Interviewer: What surface does this binder cover?

Designer: A patch of strands and adjoining loops on a DUF11 domain-containing protein from Chloroflexota. It is largely polar, rich in glutamine, threonine and acidic side chains. The binder, an 83-residue miniprotein, meets it with two helices and the loop between them. All the structures here are computed models, and the effects on binding are predicted from them, not measured.

Interviewer: The target sequence is: MPDNKTITDPVAEIAERALRKTSVLNLAGWDGSDQRYVFVAPYDCNIDQVQIVSDTGVAASDTNYYAFQVQNLTQAEALLASAKTTESTGGTAITADVAYTLDPDQNAVVDDGDVIELQVTETGVATDLTSAEILVVVEYT

The starting binder, our first incumbent, is: DKNIKRMQNMVNQLKEYLELLKKAKSEGKMSTIRIIAKWAMRLYLFFVEIYEEELEEEEAKELAEEFFKLYDEFMEIYKEIMN

Structure prediction before any mutation:
């Protein structure tokens, strides 16, 4: 029996789940700075989140860290206003086997056929990911 | 107006690439230098293409002056590194 005080969300939540899609890509690891194609938009859509899963963790460090950006190459637009980093201050460590999330906060609506690239820069000597198994998930609607 | 926003975004991106280039230079990270240069050169080509659609617009001219000044500084540093 529905609760009248909370009726406003149940149908919308079901419809939202039905529309959400994922694109999943297994990538070779990297060491240092790198770039990888991760998504080609199959239609006009919103990029809701990009997830990175590594079998190798990266400790948080203000000296030795990775910075991640998501680029719409077709439009020359960054989807993150600020790169997400593995810094101790203001950043987040990558935990092995746990999704590390990149949340677009600008330019998240992309056109059919737009090519999305994951960009990584290394400061100092961050954890070597050359032998890591990397999974990238793009969630979109 | 859409193109003006894109040009402003590209100026902001080039500022970020310039700072990344300076940091990578100070660390001697040649692979990082090369990839940042690739991103900046790609951005330059796209910027020129967009600017060519807005040649009559004063705001676009101001953004182009800023962009090309930043790009000249980027390339000066990059050429120094590669020599």
């Amino acid at each position: 029996m529905p609760d009248n005080k909370t009726i406003t969300d149940p149908v919308a939540e079901i419809a939202e789940r039905a529309l959400r899609k994922t694109s999943v890509l297994n990538l070779a690891g990297w060491d240092g700075s790198d770039q990888r194609y991760v998504f080609v938009a199959p239609y006009d859509c919103n990029i809701d989140q990009v997830q990175i899963v590594s079998d190798t963790g990266v400790a948080a460090s203000d000296t030795n860290y990775y910075a991640f950006q998501v680029q719409n190459l077709t439009q020359a637009e960054a989807l993150l206003a600020s790169a997400k980093t593995t810094e101790s201050t203001g950043g987040t460590a990558i935990t092995a086997d746990v999704a590390y999330t990149l949340d677009p906060d600008q330019n998240a609506v992309v056109d059919d056929g737009d090519v999305i690239e994951l960009q990584v820069t290394e400061t100092g000597v961050a954890t070597d990911l050359t032998s890591a198994e990397i999974l990238v998930v793009v969630e979109y609607t | 107006d859409k193109n003006i926003k894109r040009m402003q975004n590209m100026v902001n991106q080039l500022k970020e690439y310039l700072e990344l280039l300076k940091k990578a230079k100070s660390e001697g990270k040649m692979s990082t230098i090369r990839i940042i240069a690739k991103w900046a050169m790609r951005l330059y080509l796209f910027f020129v293409e967009i600017y060519e659609e807005e040649l009559e617009e004063e705001e676009a001219k101001e953004l182009a002056e800023e962009f090309f000044k930043l790009y000249d500084e980027f390339m000066e540093i990059y050429k120094e590194i590669m020599n």

Does the Y17R mutant outperform it at binding?

Designer: No, it is predicted to underperform badly. Binder Tyr17, in the first helix, only brushes target Gln71 and Gln119, yet with arginine there the binder has no reliable placement. Such light contacts don't explain so large a loss.

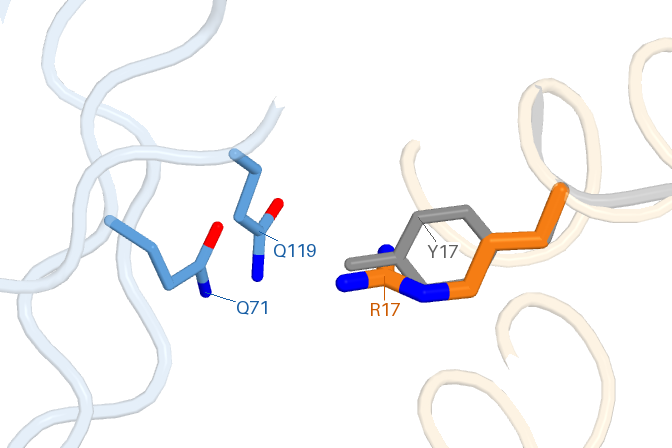
Y17R laid onto the earlier pose near target Gln71 and Gln119, with the old side chain gray, the new one orange and target residues blue. These views use one predicted model apiece and draw its polar contacts as dashes; the text counts only contacts that most of the models share.

Interviewer: Is M10Y with K29Y enhancing, neutral or detrimental for affinity?

Designer: Neutral in the prediction, so the incumbent stays. Binder Tyr10 rests on target Ala76 as methionine did. In the binder's loop, Tyr29 gives up lysine's salt bridge to target Glu122 and hydrogen bond to the Gly124 backbone, and lies against Thr123 and Gly124. Hydrogen bonds come and go elsewhere, so the changes may cancel.

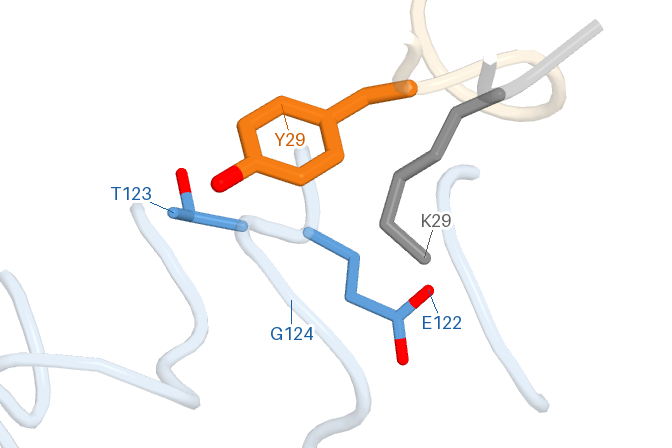
K29Y beside target Glu122, Thr123 and Gly124.

Interviewer: N9L with I35K: gain, loss or wash?

Designer: A large predicted loss. Binder Asn9 hardly reached the target, while Ile35, in the second helix, sat against target Ser33, Asp34 and Gln35. The mutant has no convincing bound arrangement. A long lysine may fit that spot poorly, but either edit could be responsible.

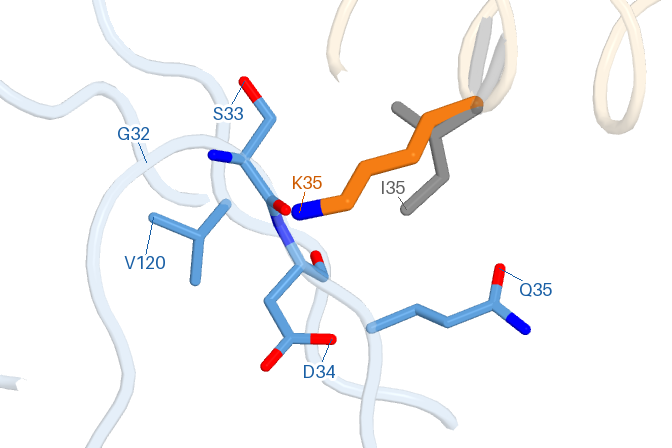
I35K overlaid on the earlier pose, near target Ser33, Asp34 and Gln35.

Interviewer: If E16K were made, would binding suffer?

Designer: No, predicted binding improves, and this becomes the incumbent. Neither residue at this first-helix position keeps a contact with the target. Elsewhere, binder Lys5 gains a salt bridge to target Glu77, and binder Arg6 and Asn9 bond to the backbone of target Thr74 and Gln75, while some contacts with target Ala76 and Gly124 go. Swapping a negative charge for a positive one may suit this acidic surface at a distance.

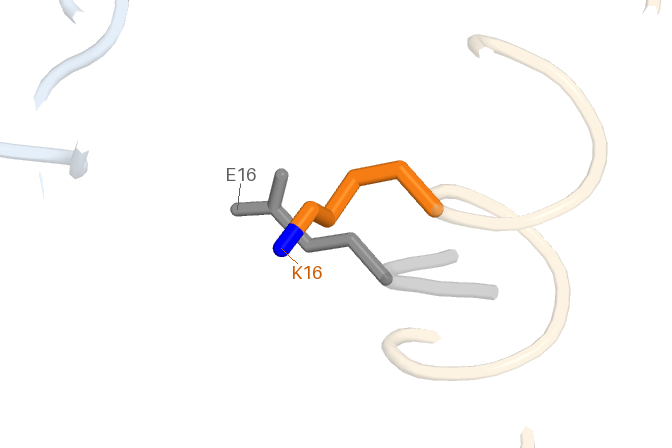
E16K, with no target residue close enough to draw.

Interviewer: Is binding preserved, improved or reduced after Q13L with W39Y?

Designer: Sharply reduced in the model. Binder Leu13 touches target Gln71 but cannot hydrogen-bond to it as glutamine did. In the second helix, Trp39 bonded to target Gln35 and spread across Gln35, Gln119 and Thr121; the smaller tyrosine loses both the bond and Thr121. Either change could be costly on so polar a surface.

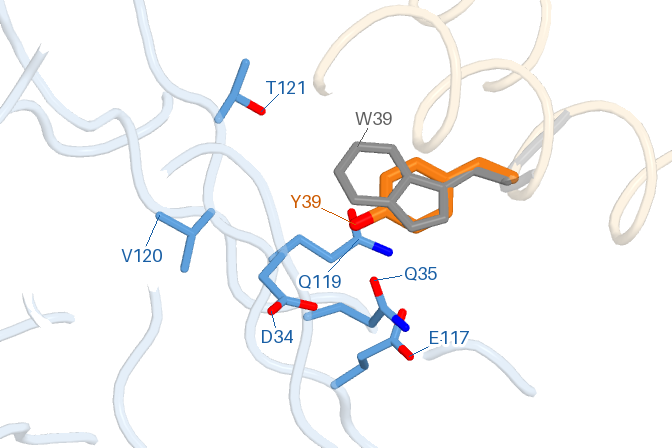
W39Y among target residues including Gln35, Gln119 and Thr121.

Interviewer: How does T32A with I35G stack up against the incumbent?

Designer: Far behind in predicted binding, with no dependable pose. Alanine lacks the hydroxyl of binder Thr32, which bonded to target Ser33, and glycine removes the side chain that covered target Ser33 through Gln35. Glycine may also loosen the second helix.

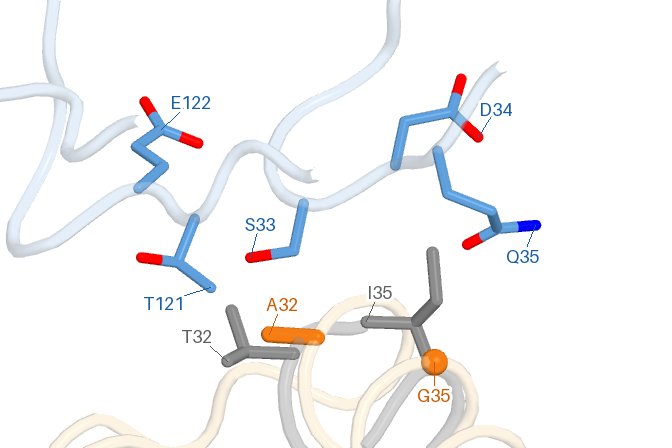
T32A and I35G near target Ser33, Asp34, Gln35 and Thr121.

Interviewer: Does E27R with R42M outperform the incumbent?

Designer: No, it is expected to bind far worse. Binder Glu27 only grazed the target, but Arg42 leaned on target Leu73 and formed a salt bridge with Glu117. The mutant cannot be placed with confidence. Losing that charge pair is a plausible cause, though the edits aren't separated.

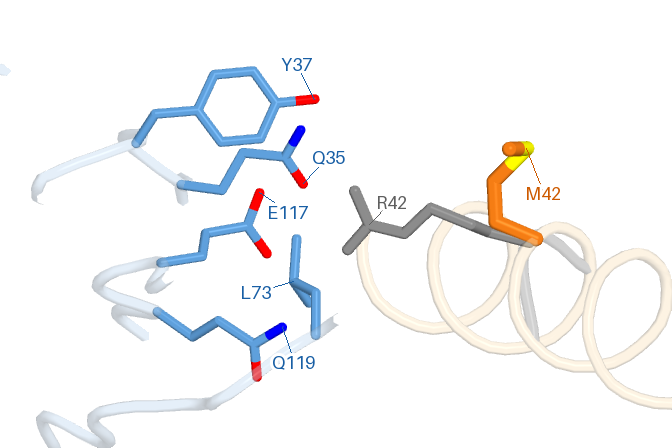
R42M overlaid on the earlier pose, near target Leu73 and Glu117.

Interviewer: How would you classify the effect of S31K with I35T?

Designer: Enhancing, by prediction, and both second-helix edits carry forward. Binder Ser31 had no lasting contact, whereas lysine reaches the backbone of target Asp31 and forms a salt bridge with Asp34. Binder Thr35, branched like isoleucine, still sits on target Ser33 and Asp34 and adds a hydrogen bond to the Ser33 backbone. Binder Tyr17 also gains a bond to target Gln119. Hydrogen-bond donors seem to suit this patch, though neither edit can take sole credit.

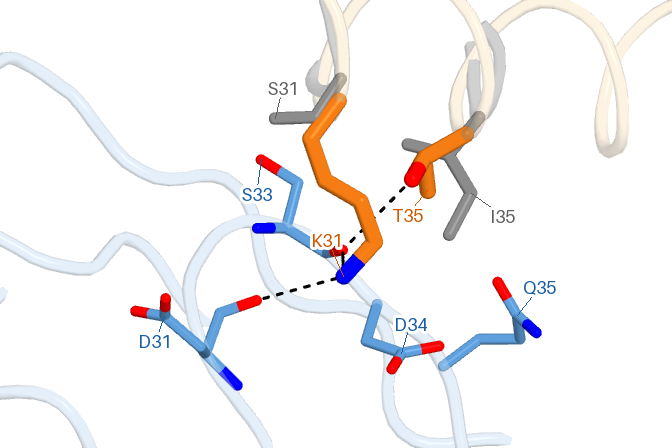
I35T and S31K with target Asp31, Ser33, Asp34 and Gln35.

Interviewer: A quick check on R6L with F46Y: gain, loss or wash?

Designer: A predicted gain, and both join the incumbent. In the first helix, Leu6 trades arginine's hydrogen bonds to target Thr74 and Gln75 for packing against Gln75. In the second, Tyr46 keeps phenylalanine's contact with target Thr74, and its hydroxyl bonds to that residue's backbone. The tyrosine may be taking over a job the arginine did.

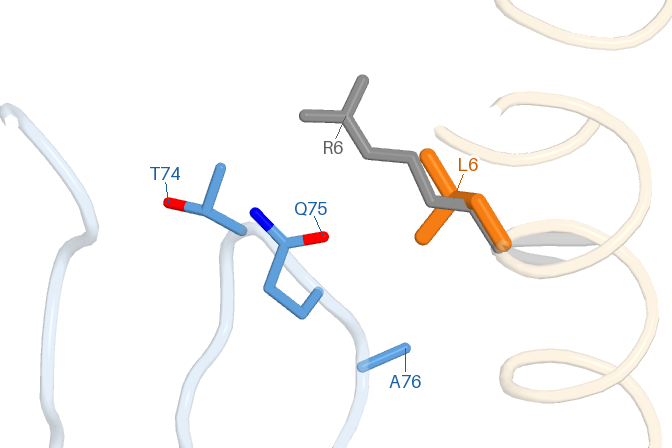
R6L beside target Thr74, Gln75 and Ala76.

Interviewer: Would binding suffer with K29Y and W39H?

Designer: Yes, severely, in the prediction, and no clear pose emerges. The edits remove binder Lys29, the partner of target Glu122, and shrink the ring that spanned target Gln35, Gln119 and Thr121. K29Y was tolerated earlier, in different company, so suspicion falls more on W39H.

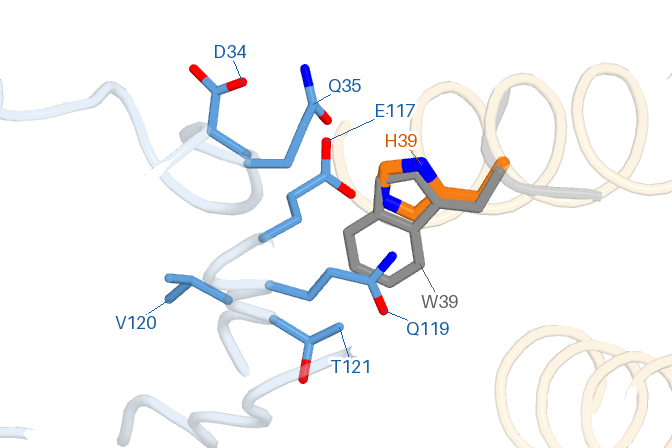
W39H overlaid on the earlier pose, near target Gln35, Gln119 and Thr121.

Interviewer: Does N9F leave binding preserved, improved or reduced?

Designer: Greatly reduced, by computation. Binder Asn9, marginal at the start, now hydrogen-bonds to target Glu77 and the Gln75 backbone while touching Ala76. Phenylalanine is bulkier and its ring cannot make those bonds, which probably explains why the mutant finds no settled position.

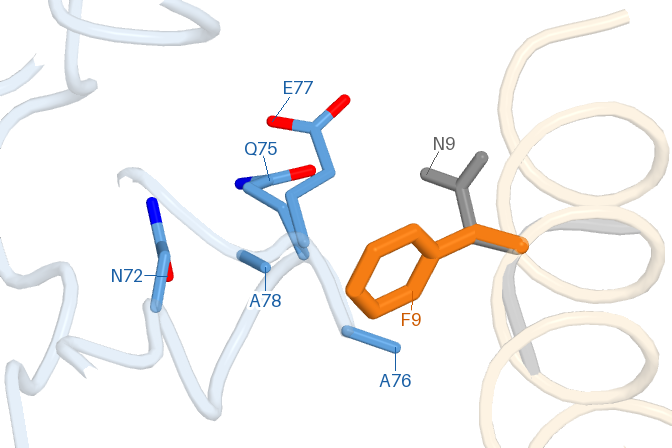
N9F overlaid on the earlier pose, near target Gln75, Ala76 and Glu77.

Interviewer: Where does Y17H stand against the incumbent?

Designer: Far behind in modelled binding. Binder Tyr17 bonded to target Gln119; histidine holds no steady contact, and binder Thr32 slips off target Thr121. Since arginine also fared badly, the position seems to need tyrosine's shape and reach, beyond a mere ability to hydrogen-bond.

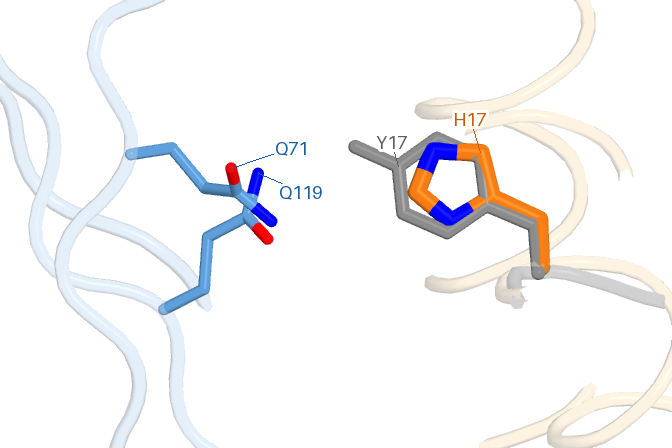
Y17H with target Gln71 and Gln119.

Interviewer: Does T35D with Y46H outperform the incumbent?

Designer: No, it is predicted to underperform. Binder Asp35 still bonds to target Ser33 but leaves Asp34, perhaps through repulsion between like charges. Binder His46 loses tyrosine's bond to the target Thr74 backbone. Other second-helix contacts lapse too, and the new ones made by binder Glu27 apparently don't compensate.

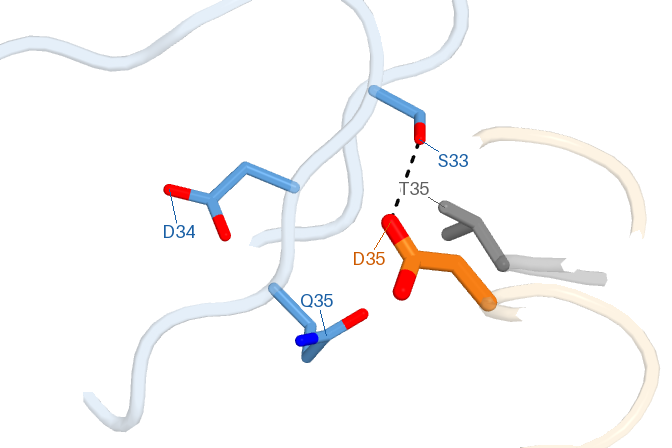
T35D with target Ser33, Asp34 and Gln35.

Interviewer: Q13Y with W39N: enhancing, neutral or detrimental?

Designer: Strongly detrimental to predicted affinity, with no trustworthy pose. Binder Gln13, which bonded to target Gln71, becomes a bulky ring, while the broad Trp39 becomes a small amide unlikely to span target Gln35 to Thr121. Crowding at one site and a gap at the other could both contribute.

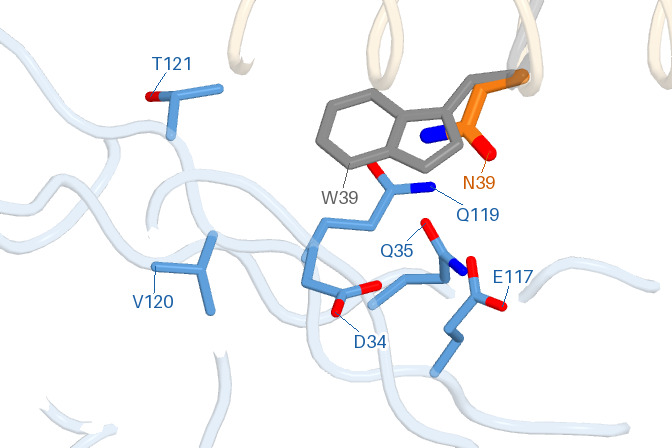
W39N overlaid on the earlier pose, near target Gln35, Gln119 and Thr121.

Interviewer: Is K23I with Y46V a gain, a loss or a wash?

Designer: A heavy computed loss. Binder Lys23, in the first helix, hydrogen-bonded to target Tyr65 and Thr123, and binder Tyr46 to the target Thr74 backbone. Neither replacement stays in contact, presumably because both are shorter and lack a polar tip.

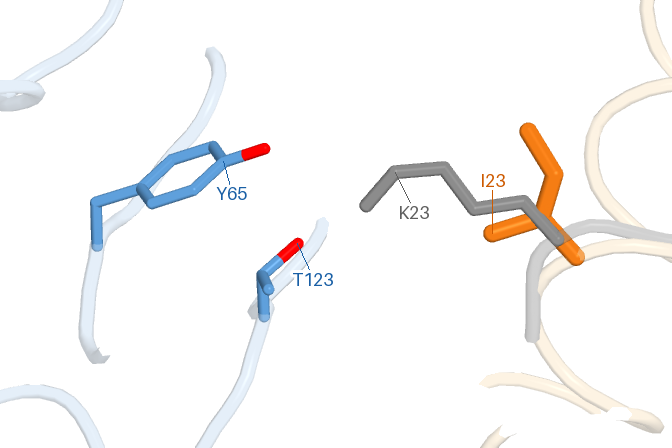
K23I with target Tyr65 and Thr123.

Interviewer: If K29R were made, would binding suffer?

Designer: Yes, predicted binding drops. Arginine keeps the charge but loses lysine's links to target Glu122 and the Gly124 backbone, merely skimming Gly124 and Val125. The salt bridge from binder Lys5 to target Glu77 also goes. Fit may matter more than charge here, since tyrosine lay against this loop and was tolerated alongside M10Y.

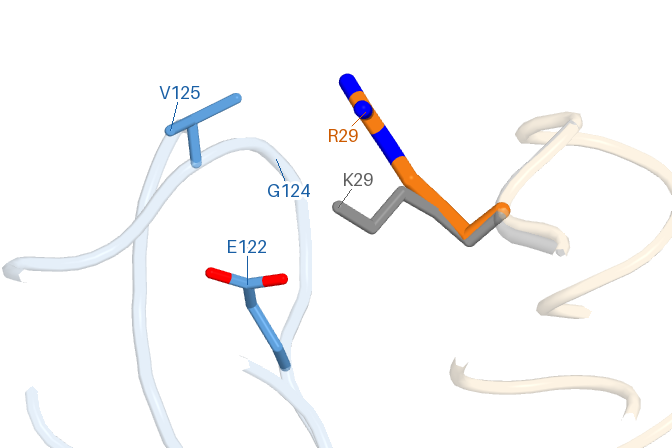
K29R with target Glu122, Gly124 and Val125.

Interviewer: Following W39G with Y46L, is binding preserved, improved or reduced?

Designer: Much reduced in the prediction, and the binder's placement becomes uncertain. Glycine removes the whole ring that covered target Gln35, Gln119 and Thr121, and leucine has no hydroxyl for the target Thr74 backbone. The second helix probably loses its hold at both sites.

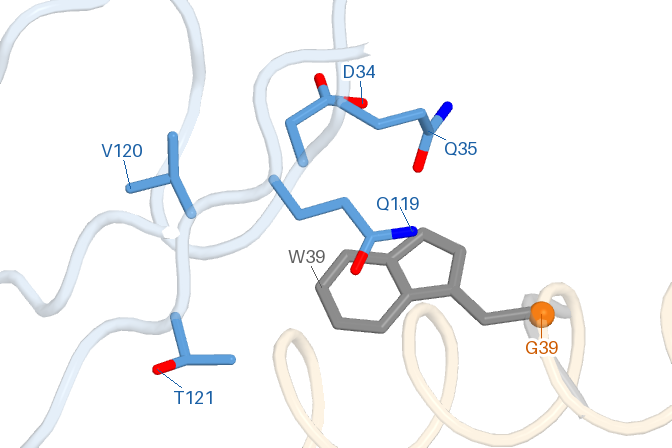
W39G overlaid on the earlier pose, near target Gln35, Gln119 and Thr121.

Interviewer: How does Y17T with K29H compare with the incumbent?

Designer: It is expected to fall far behind, and no firm pose appears. Threonine is probably too short to reach target Gln119 as binder Tyr17 did, and histidine, mostly uncharged, is a poor stand-in for binder Lys29 at target Glu122. Their shares of the loss are unknown.

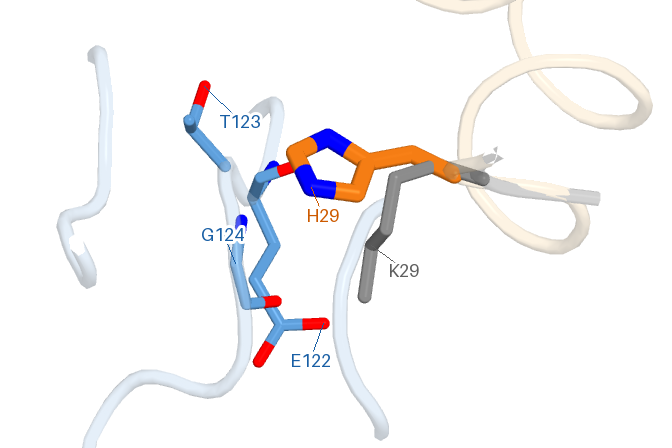
K29H overlaid on the earlier pose, near target Glu122, Thr123 and Gly124.

Interviewer: Does E27D outperform the incumbent?

Designer: No, they are predicted to perform alike, so the incumbent stays. Either acid at this end of the first helix only grazes target Thr123. Binder Lys29 gains some packing against target Gly124, with no evident benefit.

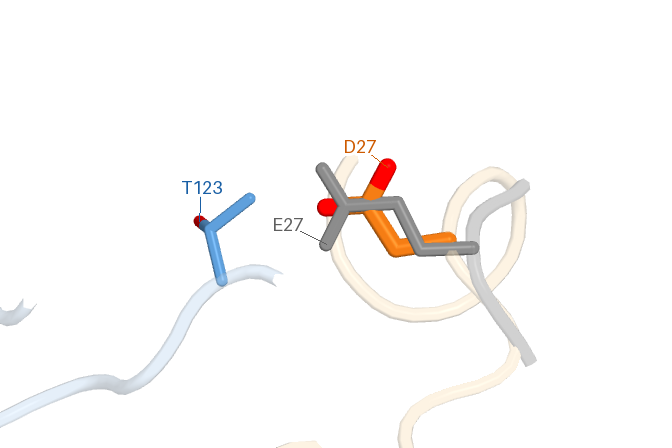
E27D beside target Thr123.

Interviewer: Which design comes out best overall?

Designer: The one carrying R6L, E16K, S31K, I35T and F46Y. It is predicted to bind far better than the start, with a confidently modelled interface.

Its sequence is: DKNIKLMQNMVNQLKKYLELLKKAKSEGKMKTIRTIAKWAMRLYLYFVEIYEEELEEEEAKELAEEFFKLYDEFMEIYKEIMN

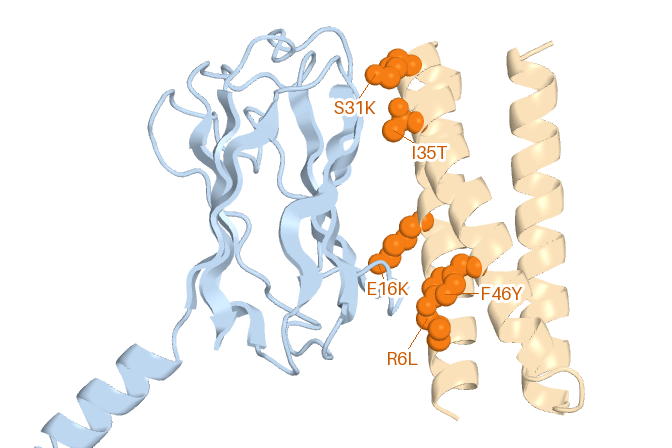
The whole final complex, with the target pale blue, the binder pale orange and side chains that differ from the start as orange spheres.

Interviewer: So what does this target want from a binder?

Designer: The predictions favor side chains that combine packing with hydrogen bonding. Over the strands, that means binder Trp39 across target Gln35, Gln119 and Thr121, with binder Tyr17 reaching target Gln119 and binder Gln13 reaching target Gln71. Along target Thr74 to Glu77, they favor a small amide at binder position 9, and leucine at 6 together with tyrosine at 46. Near target Asp31 to Asp34, they favor lysine at binder position 31 and compact threonines at 32 and 35.

Well-placed positive charge also appears useful. Binder Lys5, Lys29 and Arg42 pair with target Glu77, Glu122 and Glu117 respectively, binder Lys23 bonds to target Tyr65 and Thr123, and binder Lys16 helps without a steady contact.

The predictions argue against replacing binder Tyr17, putting a bulky ring at 9, or assuming arginine can substitute for lysine at 29. They also disfavor shrinking Trp39, stripping the polar ends from 13, 23, 42 or 46, and placing glycine or a charge at 35, though those lessons rest on paired edits and are less certain.